Biochemist: What is the target, and where does the binder sit?

Structural biologist: It is a thermonuclease family protein from the Bacillus subtilis group, possibly a single domain of it. The site spans a helix, strands and several loops, including the C-terminal stretch.

Biochemist: The target sequence is: MNKYQFAVTYIVDGDTVEGDLICQDLGIVFPKQRLRFMWCNTPERGQEGYQEAKDFTDSYLSEKTVTLGVYKKDAFGRWLTDVYISEDETLNQLLLKEGLAVPFKD

The starting binder, a nanobody, is: EVQLVESGGGLVQPGGSLRLSCTASGMTFDDNLMGWYRQAPGNQRELAATISDTGATTYADSVKGRFTISRDKNTVYLQMNSLKPEDTAVYYCHLQELDDDGRFSGYWGQGTQVTVSS

Backbone model:
Amino acid sequence: MNKYQFAVTYIVDGDTVEGDLICQDLGIVFPKQRLRFMWCNTPERGQEGYQEAKDFTDSYLSEKTVTLGVYKKDAFGRWLTDVYISEDETLNQLLLKEGLAVPFKD
Amino acid sequence: EVQLVESGGGLVQPGGSLRLSCTASGMTFDDNLMGWYRQAPGNQRELAATISDTGATTYADSVKGRFTISRDKNTVYLQMNSLKPEDTAVYYCHLQELDDDGRFSGYWGQGTQVTVSS
């Protein structure tokens, strides 16, 4: 897992955001990258709780630069990521704790 | 097939301690999240604590400072100190894995009863 900086520009929904992926080691910025948060699944548009989860993520991430742990791209071209809110805490696990997202199940 | 086996539940007096453990057999992937959820009678299942393969943790507000989650590869532990009657619940182990194709799978244990009563 590689760590990167990310300048958030748009909140898509509770578990998905868009922004600029910053690779400081190479001095490169990858604009308009989509992130999909690890471990958590927030409600889709039209489902109960959609706006609540989106607003929660917005309150943490809007117009901020944050640290990511990047795993891989999914089949939709989004980066699967941990979104760090402190050294040992992630927004994706916080969404689970707050009951705003559910864990994946088989 | 992935299987989760919990142990360590039981009856304890208020102020006591218990240590839960859960071993996952059949795990395939290094990228994973393990944790404990709990369900009291008549309530929805709620997160108690989680820990990722990188060591990132979260705790429910009601248990923070009293419970400590830790792990050793396929085994997750929940040290529960200063137990209260409100902690009485069935505790379920949960595992999520991320496969090579970027897909998530999740698995639940059968649960272990924790009862805090005088």

Structural biologist: Numbering runs sequentially along each chain, with no antibody scheme. Every structure and binding change here is a computational prediction, not an observation.

Initially, the binder's CDR3 lies against the target's Trp39, Tyr71, Lys72 and Pro103 to Asp106. CDR2 meets the target's Asp88 and Gln93, while framework Asp61 forms a salt bridge with the target's Lys97.

Biochemist: In which direction does p.Glu97Gln+p.Phe104Val push binding?

Structural biologist: Upward, in the prediction, so this mutant becomes the baseline. In CDR3, Gln97 only grazes the target's Trp39, as glutamate did. Val104 keeps phenylalanine's packing on the target's Trp39 and Phe104 but gives up Met38 and Leu80. The binder's His94 also loses a hydrogen bond, and its Leu98 leaves the target's Leu80. These losses don't explain the gain, and neither mutation is isolated.

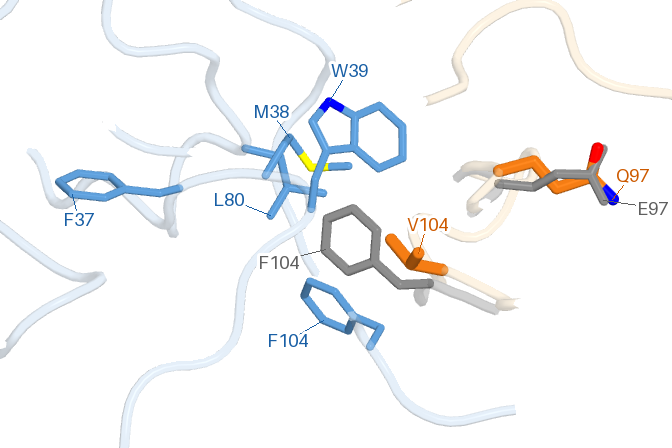
Binder p.Glu97Gln+p.Phe104Val near target Met38, Trp39, Leu80 and Phe104, with old side chains gray, new ones orange and target residues blue. Dashes in these pictures mark polar contacts in a single prediction; the discussion ignores those that don't recur across predictions.

Biochemist: Is p.Ser52Asn+p.Arg103Ile likely to gain or lose affinity?

Structural biologist: It is predicted to lose a great deal, and no reliable binding arrangement emerges. In the baseline, CDR2's Ser52 just brushes the target's Gln93 and CDR3's Arg103 has no lasting contact, so the contacts leave this unexplained.

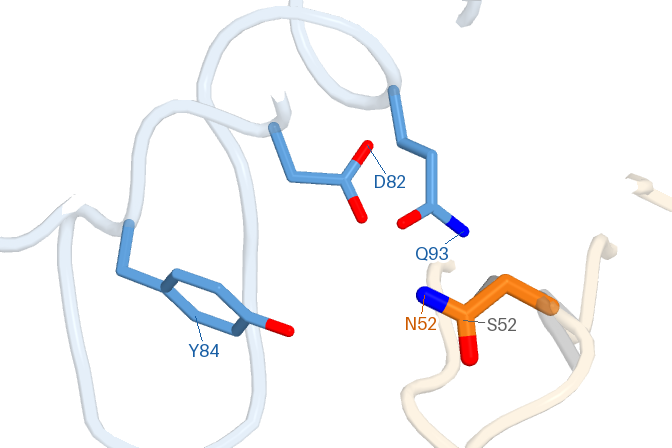
Binder p.Ser52Asn, laid onto the earlier pose, with target Asp82, Tyr84 and Gln93.

Biochemist: Is p.Asn32Lys+p.Gln96Ala harmful or helpful to the complex?

Structural biologist: Very harmful, by the model. CDR3's Gln96 normally hydrogen-bonds to the backbone of the target's Trp39 and Phe104, packing against them and Pro103. Alanine's methyl cannot make those bonds, and the binder docks differently, with Ala96 on the target's Ile28 and Phe30. CDR1's position 32 loses its faint touch on Trp39. Losing the glutamine is a plausible cause, though lysine may contribute.

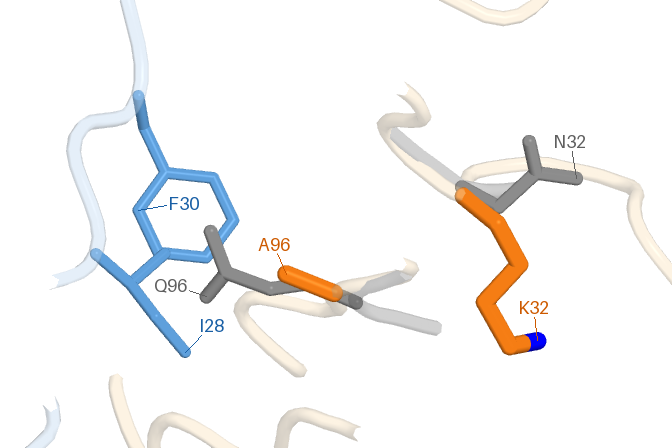
Binder p.Asn32Lys+p.Gln96Ala with target Ile28 and Phe30, the old binder laid onto the new pose.

Biochemist: Which way does p.Thr28Ile+p.Ser52Asn move binding?

Structural biologist: Sharply downward, as computed. The binder shifts to another pose, where Asn52 skims the target's Pro31 instead of Gln93. CDR1's position 28 has no stable contact before or after, so nothing local accounts for the shift.

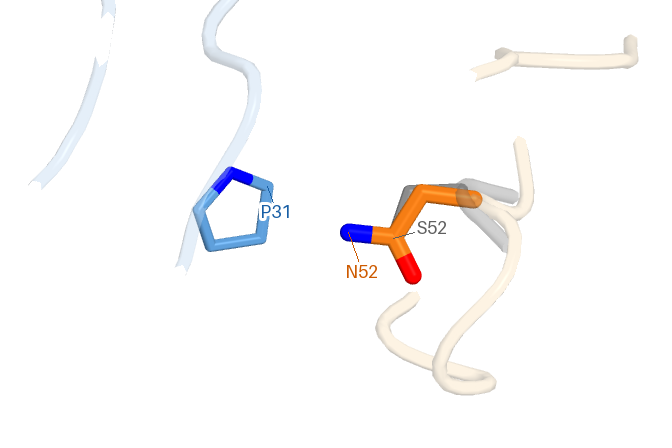
Binder p.Ser52Asn with target Pro31, the old binder laid onto the new pose.

Biochemist: Should p.Leu33Ile+p.Leu98Ile gain or lose affinity?

Structural biologist: A large loss is expected, with no trustworthy pose. CDR1's Leu33 rests on the target's Trp39 and Gln93, and CDR3's Leu98 on Met38, Trp39, Tyr71 and Lys72. Isoleucine is similarly hydrophobic but branches closer to the backbone, so shape probably matters at one or both positions.

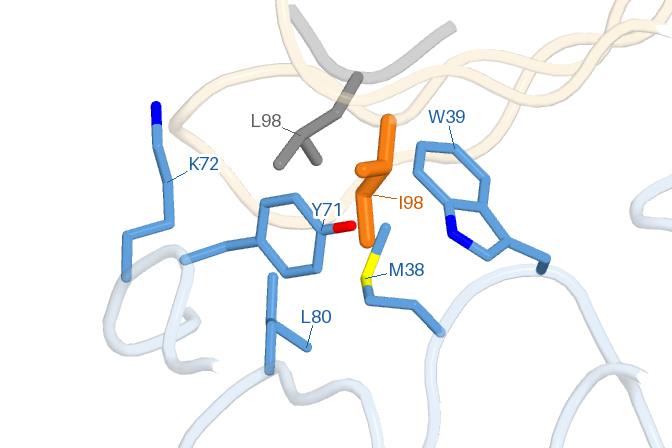
Binder p.Leu98Ile, laid onto the earlier pose, with target Met38, Trp39, Tyr71, Lys72 and Leu80.

Biochemist: Does p.Ser52Asn+p.Thr57Arg help or harm the complex?

Structural biologist: It is predicted to help, and becomes the baseline. Asn52 now hydrogen-bonds to the target's Asp82 and Tyr84, its amide reaching partners that serine did not. Arg57, also in CDR2, keeps the backbone-to-backbone bond with the target's Asp88, and its positive charge may suit that acidic loop. The binder's Thr58 adds packing on the target's Lys97, though its Asp53 ends up near the like-charged Asp82. Asn52 also appeared in poor mutants, so its effect seems to depend on accompanying mutations.

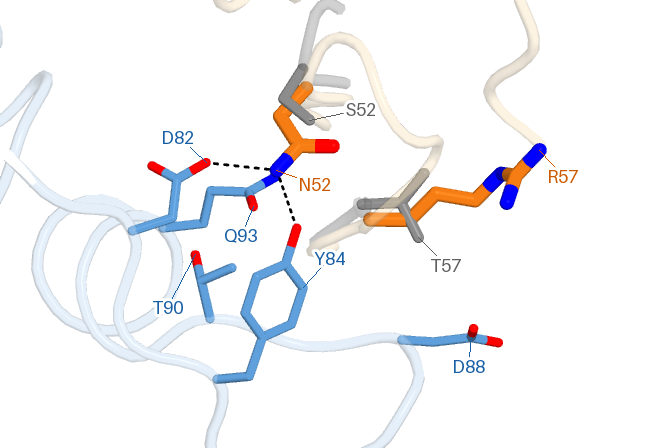
Binder p.Ser52Asn+p.Thr57Arg with target Asp82, Tyr84, Asp88 and Gln93.

Biochemist: Where does p.Asp31Trp+p.Thr50Ser push binding?

Structural biologist: Nowhere much in the model, so the baseline stands. CDR1's Trp31 lies on the target's Tyr71, as aspartate did. CDR2's Ser50 retains threonine's hydrogen bond to the target's Gln93 and adds a backbone one. A hydroxyl appears sufficient there.

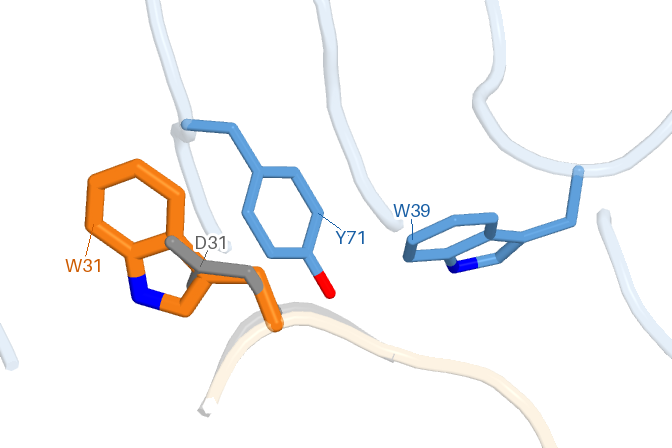
Binder p.Asp31Trp with target Trp39 and Tyr71.

Biochemist: Is affinity likely to rise or fall with p.Asp53Ser+p.Thr54Gly?

Structural biologist: It is predicted to rise, and both mutations are carried forward. Neither new CDR2 residue keeps a steady contact, and Thr54's hydrogen bond to the target's Tyr84 goes. But serine removes the negative charge beside the target's Asp82. Relieving that repulsion is a reasonable explanation, although glycine's flexibility could also help the loop.

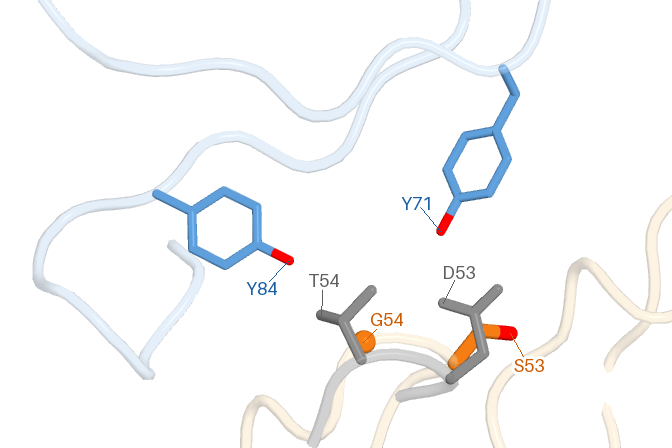
Binder p.Asp53Ser+p.Thr54Gly with target Tyr71 and Tyr84.

Biochemist: Is p.Arg57Tyr+p.Gln96Glu harmful or helpful?

Structural biologist: Severely harmful, the model says, with no dependable pose. Glutamate has glutamine's shape but is charged and cannot donate hydrogen bonds to backbone carbonyls, which may matter beside the target's Trp39 and Phe104. Tyr57 also removes the positive charge near the target's Asp88, so the cause is ambiguous.

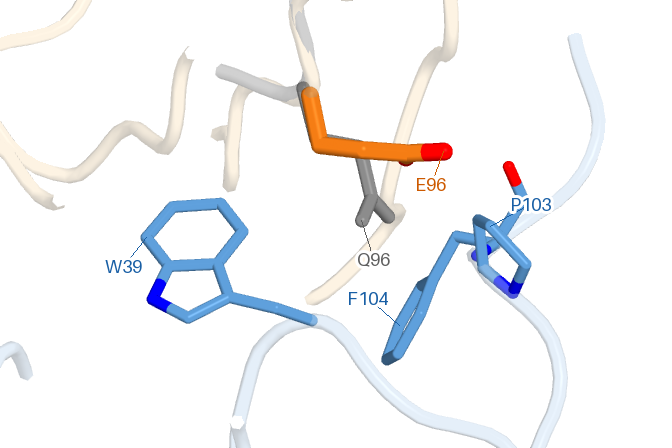
Binder p.Gln96Glu, laid onto the earlier pose, with target Trp39, Pro103 and Phe104.

Biochemist: In which direction does p.Asp31Gly+p.Gly106Ala take binding?

Structural biologist: Predicted binding stays put, as does the baseline. Gly31 trades packing on the target's Tyr71 for glancing contact with it and Trp39, while CDR3's Ala106 settles against the target's Asp106, which glycine hardly reached. These changes may be minor, or may cancel.

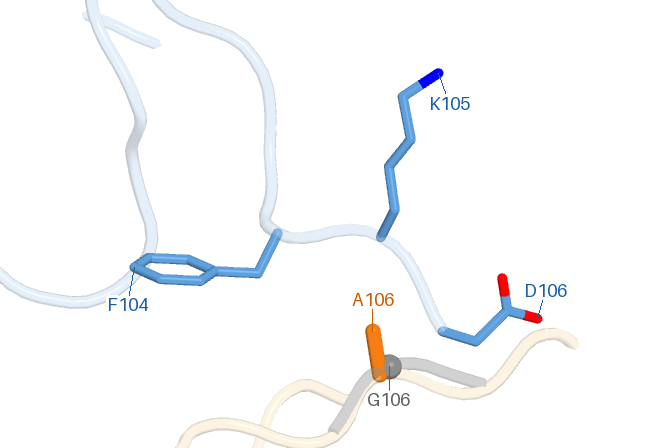
Binder p.Gly106Ala with target Phe104, Lys105 and Asp106.

Biochemist: Would p.Asn32Trp+p.Val104Met gain or lose affinity?

Structural biologist: The prediction is a heavy loss. Trp32 only brushes the target's Trp39, like asparagine. Met104 adds the target's Met38 to valine's contacts, while the binder's Asn52 loses its bond to the target's Tyr84. Such modest changes don't explain so large a drop.

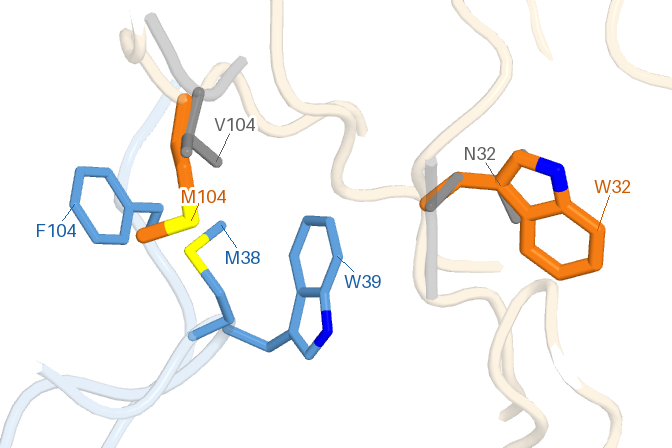
Binder p.Asn32Trp+p.Val104Met with target Met38, Trp39 and Phe104.

Biochemist: Is p.Asn52Thr+p.Thr58Asn good or bad for the complex?

Structural biologist: Roughly neutral, as modelled, and it is not kept. Thr52 gives up the hydrogen bonds to the target's Asp82 and Tyr84 and leans on Gln93, to which the binder's Thr50 gains a backbone bond. CDR2's Asn58 preserves the packing on the target's Gln93 and Lys97. Asn52's bonds therefore look replaceable.

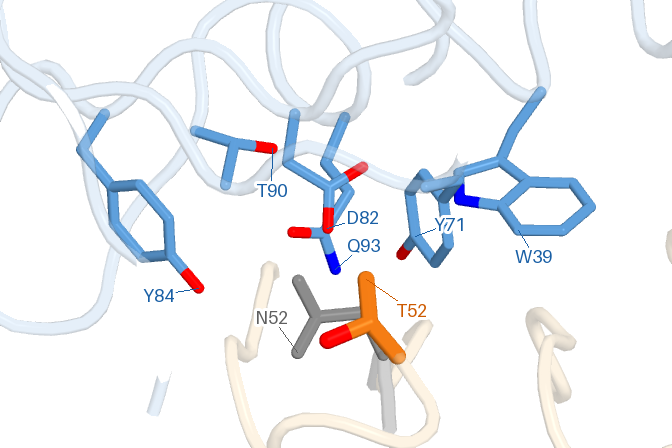
Binder p.Asn52Thr with target Asp82, Tyr84 and Gln93.

Biochemist: Which way does p.Gln96Ser+p.Val104Trp push binding?

Structural biologist: Neither way in the prediction, leaving the baseline unchanged. Ser96 loses glutamine's hydrogen bonds but still touches the target's Trp39 and bonds to the backbone of Pro103. Trp104 spreads across the target's Met38 to Asn41 and Pro103 to Lys105. The binder's Tyr37 and Trp108 also reach Pro103, and its Leu98 regains Leu80. The extra packing may compensate for the smaller residue at 96.

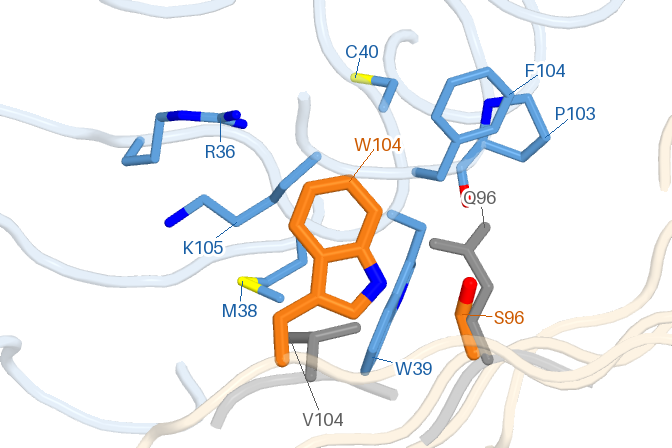
Binder p.Gln96Ser+p.Val104Trp with target Met38, Trp39, Cys40, Pro103, Phe104 and Lys105.

Biochemist: Is p.Tyr59Val+p.Gln96Ile likely to gain or lose affinity?

Structural biologist: A steep loss is predicted, and the binder cannot be placed with confidence. Isoleucine offers the target's Trp39 and Phe104 backbone no side-chain hydrogen bond. CDR2's Tyr59 only skimmed the target's Lys97, which makes position 96 the likelier cause, though Val59 could disturb the binder itself.

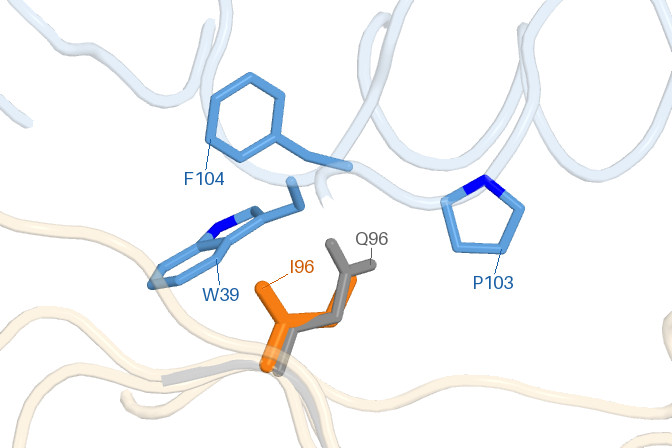
Binder p.Gln96Ile with target Trp39, Pro103 and Phe104.

Biochemist: Does p.Ile51Val+p.Asp100Pro harm or help?

Structural biologist: Neither, by the model, so the baseline holds. CDR2's Val51 stays marginal to the target's Gln93. CDR3's Pro100 keeps aspartate's backbone hydrogen bond to the target's Lys72, which proline can still accept through its carbonyl. The binder's Val104 picks up the target's Met38 without evident benefit.

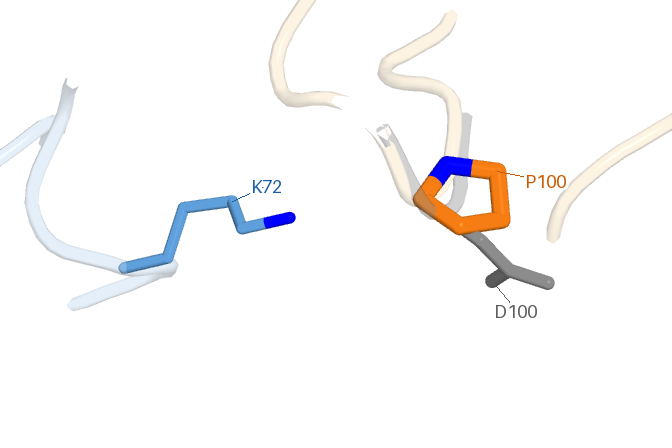
Binder p.Asp100Pro with target Lys72.

Biochemist: In which direction does p.Ala56Arg+p.Val104Tyr push binding?

Structural biologist: Far downward, as computed. CDR2's Arg56 retains alanine's contacts with the target's Asp88 and Gln93, adds packing on Tyr84 and Thr90, and bonds to Glu87's backbone, but approaches the positive Lys3. Tyr104 swaps the target's Trp39 for Met38. Elsewhere, the binder gains contacts with the target's Pro103 and Asp106, while its Asn52 lets go of Tyr84. Repulsion or crowding may outweigh the additions.

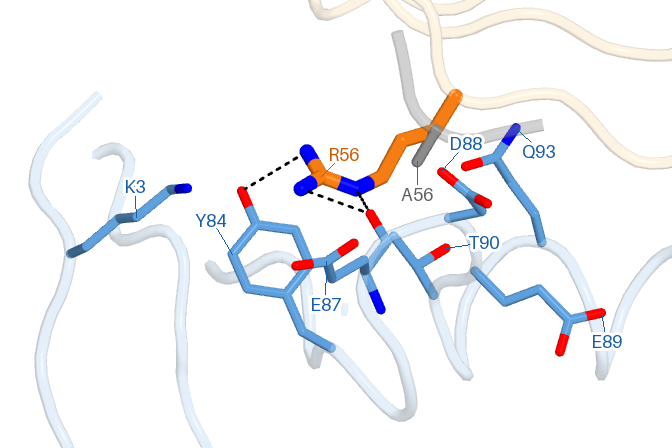
Binder p.Ala56Arg with target Lys3, Tyr84, Glu87, Asp88, Thr90 and Gln93.

Biochemist: Should p.Ala56Arg+p.Gln96Leu gain or lose affinity?

Structural biologist: It is expected to lose badly, with no credible pose. Leucine, though close to glutamine in size, lacks the amide that bonds to the target's backbone. Arg56 again puts bulk and charge where alanine sat against the target's Asp88. Either could be responsible.

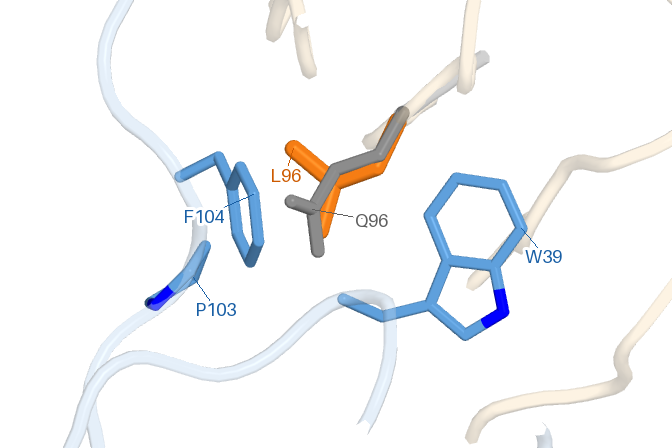
Binder p.Gln96Leu, laid onto the earlier pose, with target Trp39, Pro103 and Phe104.

Biochemist: Which design comes out best overall?

Structural biologist: The one carrying p.Ser52Asn+p.Asp53Ser+p.Thr54Gly+p.Thr57Arg+p.Glu97Gln+p.Phe104Val. Its predicted binding is far better than the start's, and its interface is modelled with confidence.

Its sequence is: EVQLVESGGGLVQPGGSLRLSCTASGMTFDDNLMGWYRQAPGNQRELAATINSGGARTYADSVKGRFTISRDKNTVYLQMNSLKPEDTAVYYCHLQQLDDDGRVSGYWGQGTQVTVSS

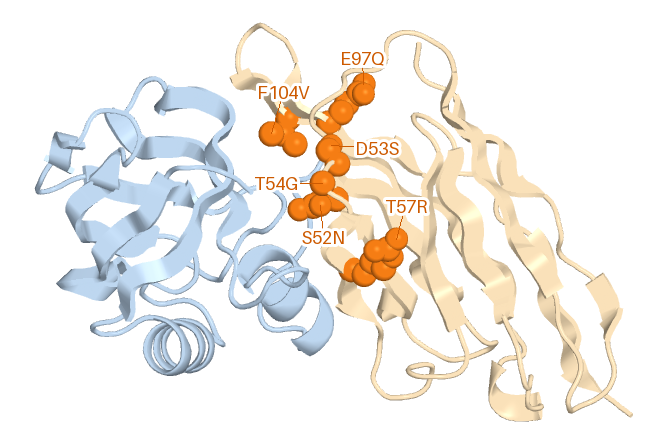
The whole final complex, target pale blue and binder pale orange, with side chains that differ from the start as orange spheres.

Biochemist: So what does this target want from a binder?

Structural biologist: Mutations came in pairs, so individual preferences are inferences. The predictions favor a neutral hydrogen-bond donor at binder position 96, facing the target's backbone around Trp39 and Phe104: glutamine, or serine alongside Trp104. Around the target's Trp39, they favor leucines at binder positions 33 and 98, with valine sufficient at 104.

In CDR2, they favor a hydroxyl at 50 for the target's Gln93, a small polar residue at 52, no negative charge at 53, glycine at 54, alanine at 56 and arginine at 57. The best design also keeps backbone bonds to the target's Lys72 and Asp88, and the salt bridge from its own Asp61 to Lys97. Binder positions 31 and 100 look permissive.

The predictions argue against aliphatic or acidic residues at binder position 96, swapping both leucines for isoleucine, arginine at 56 and probably bulk at 32. Extra contacts alone do not ensure better predicted binding.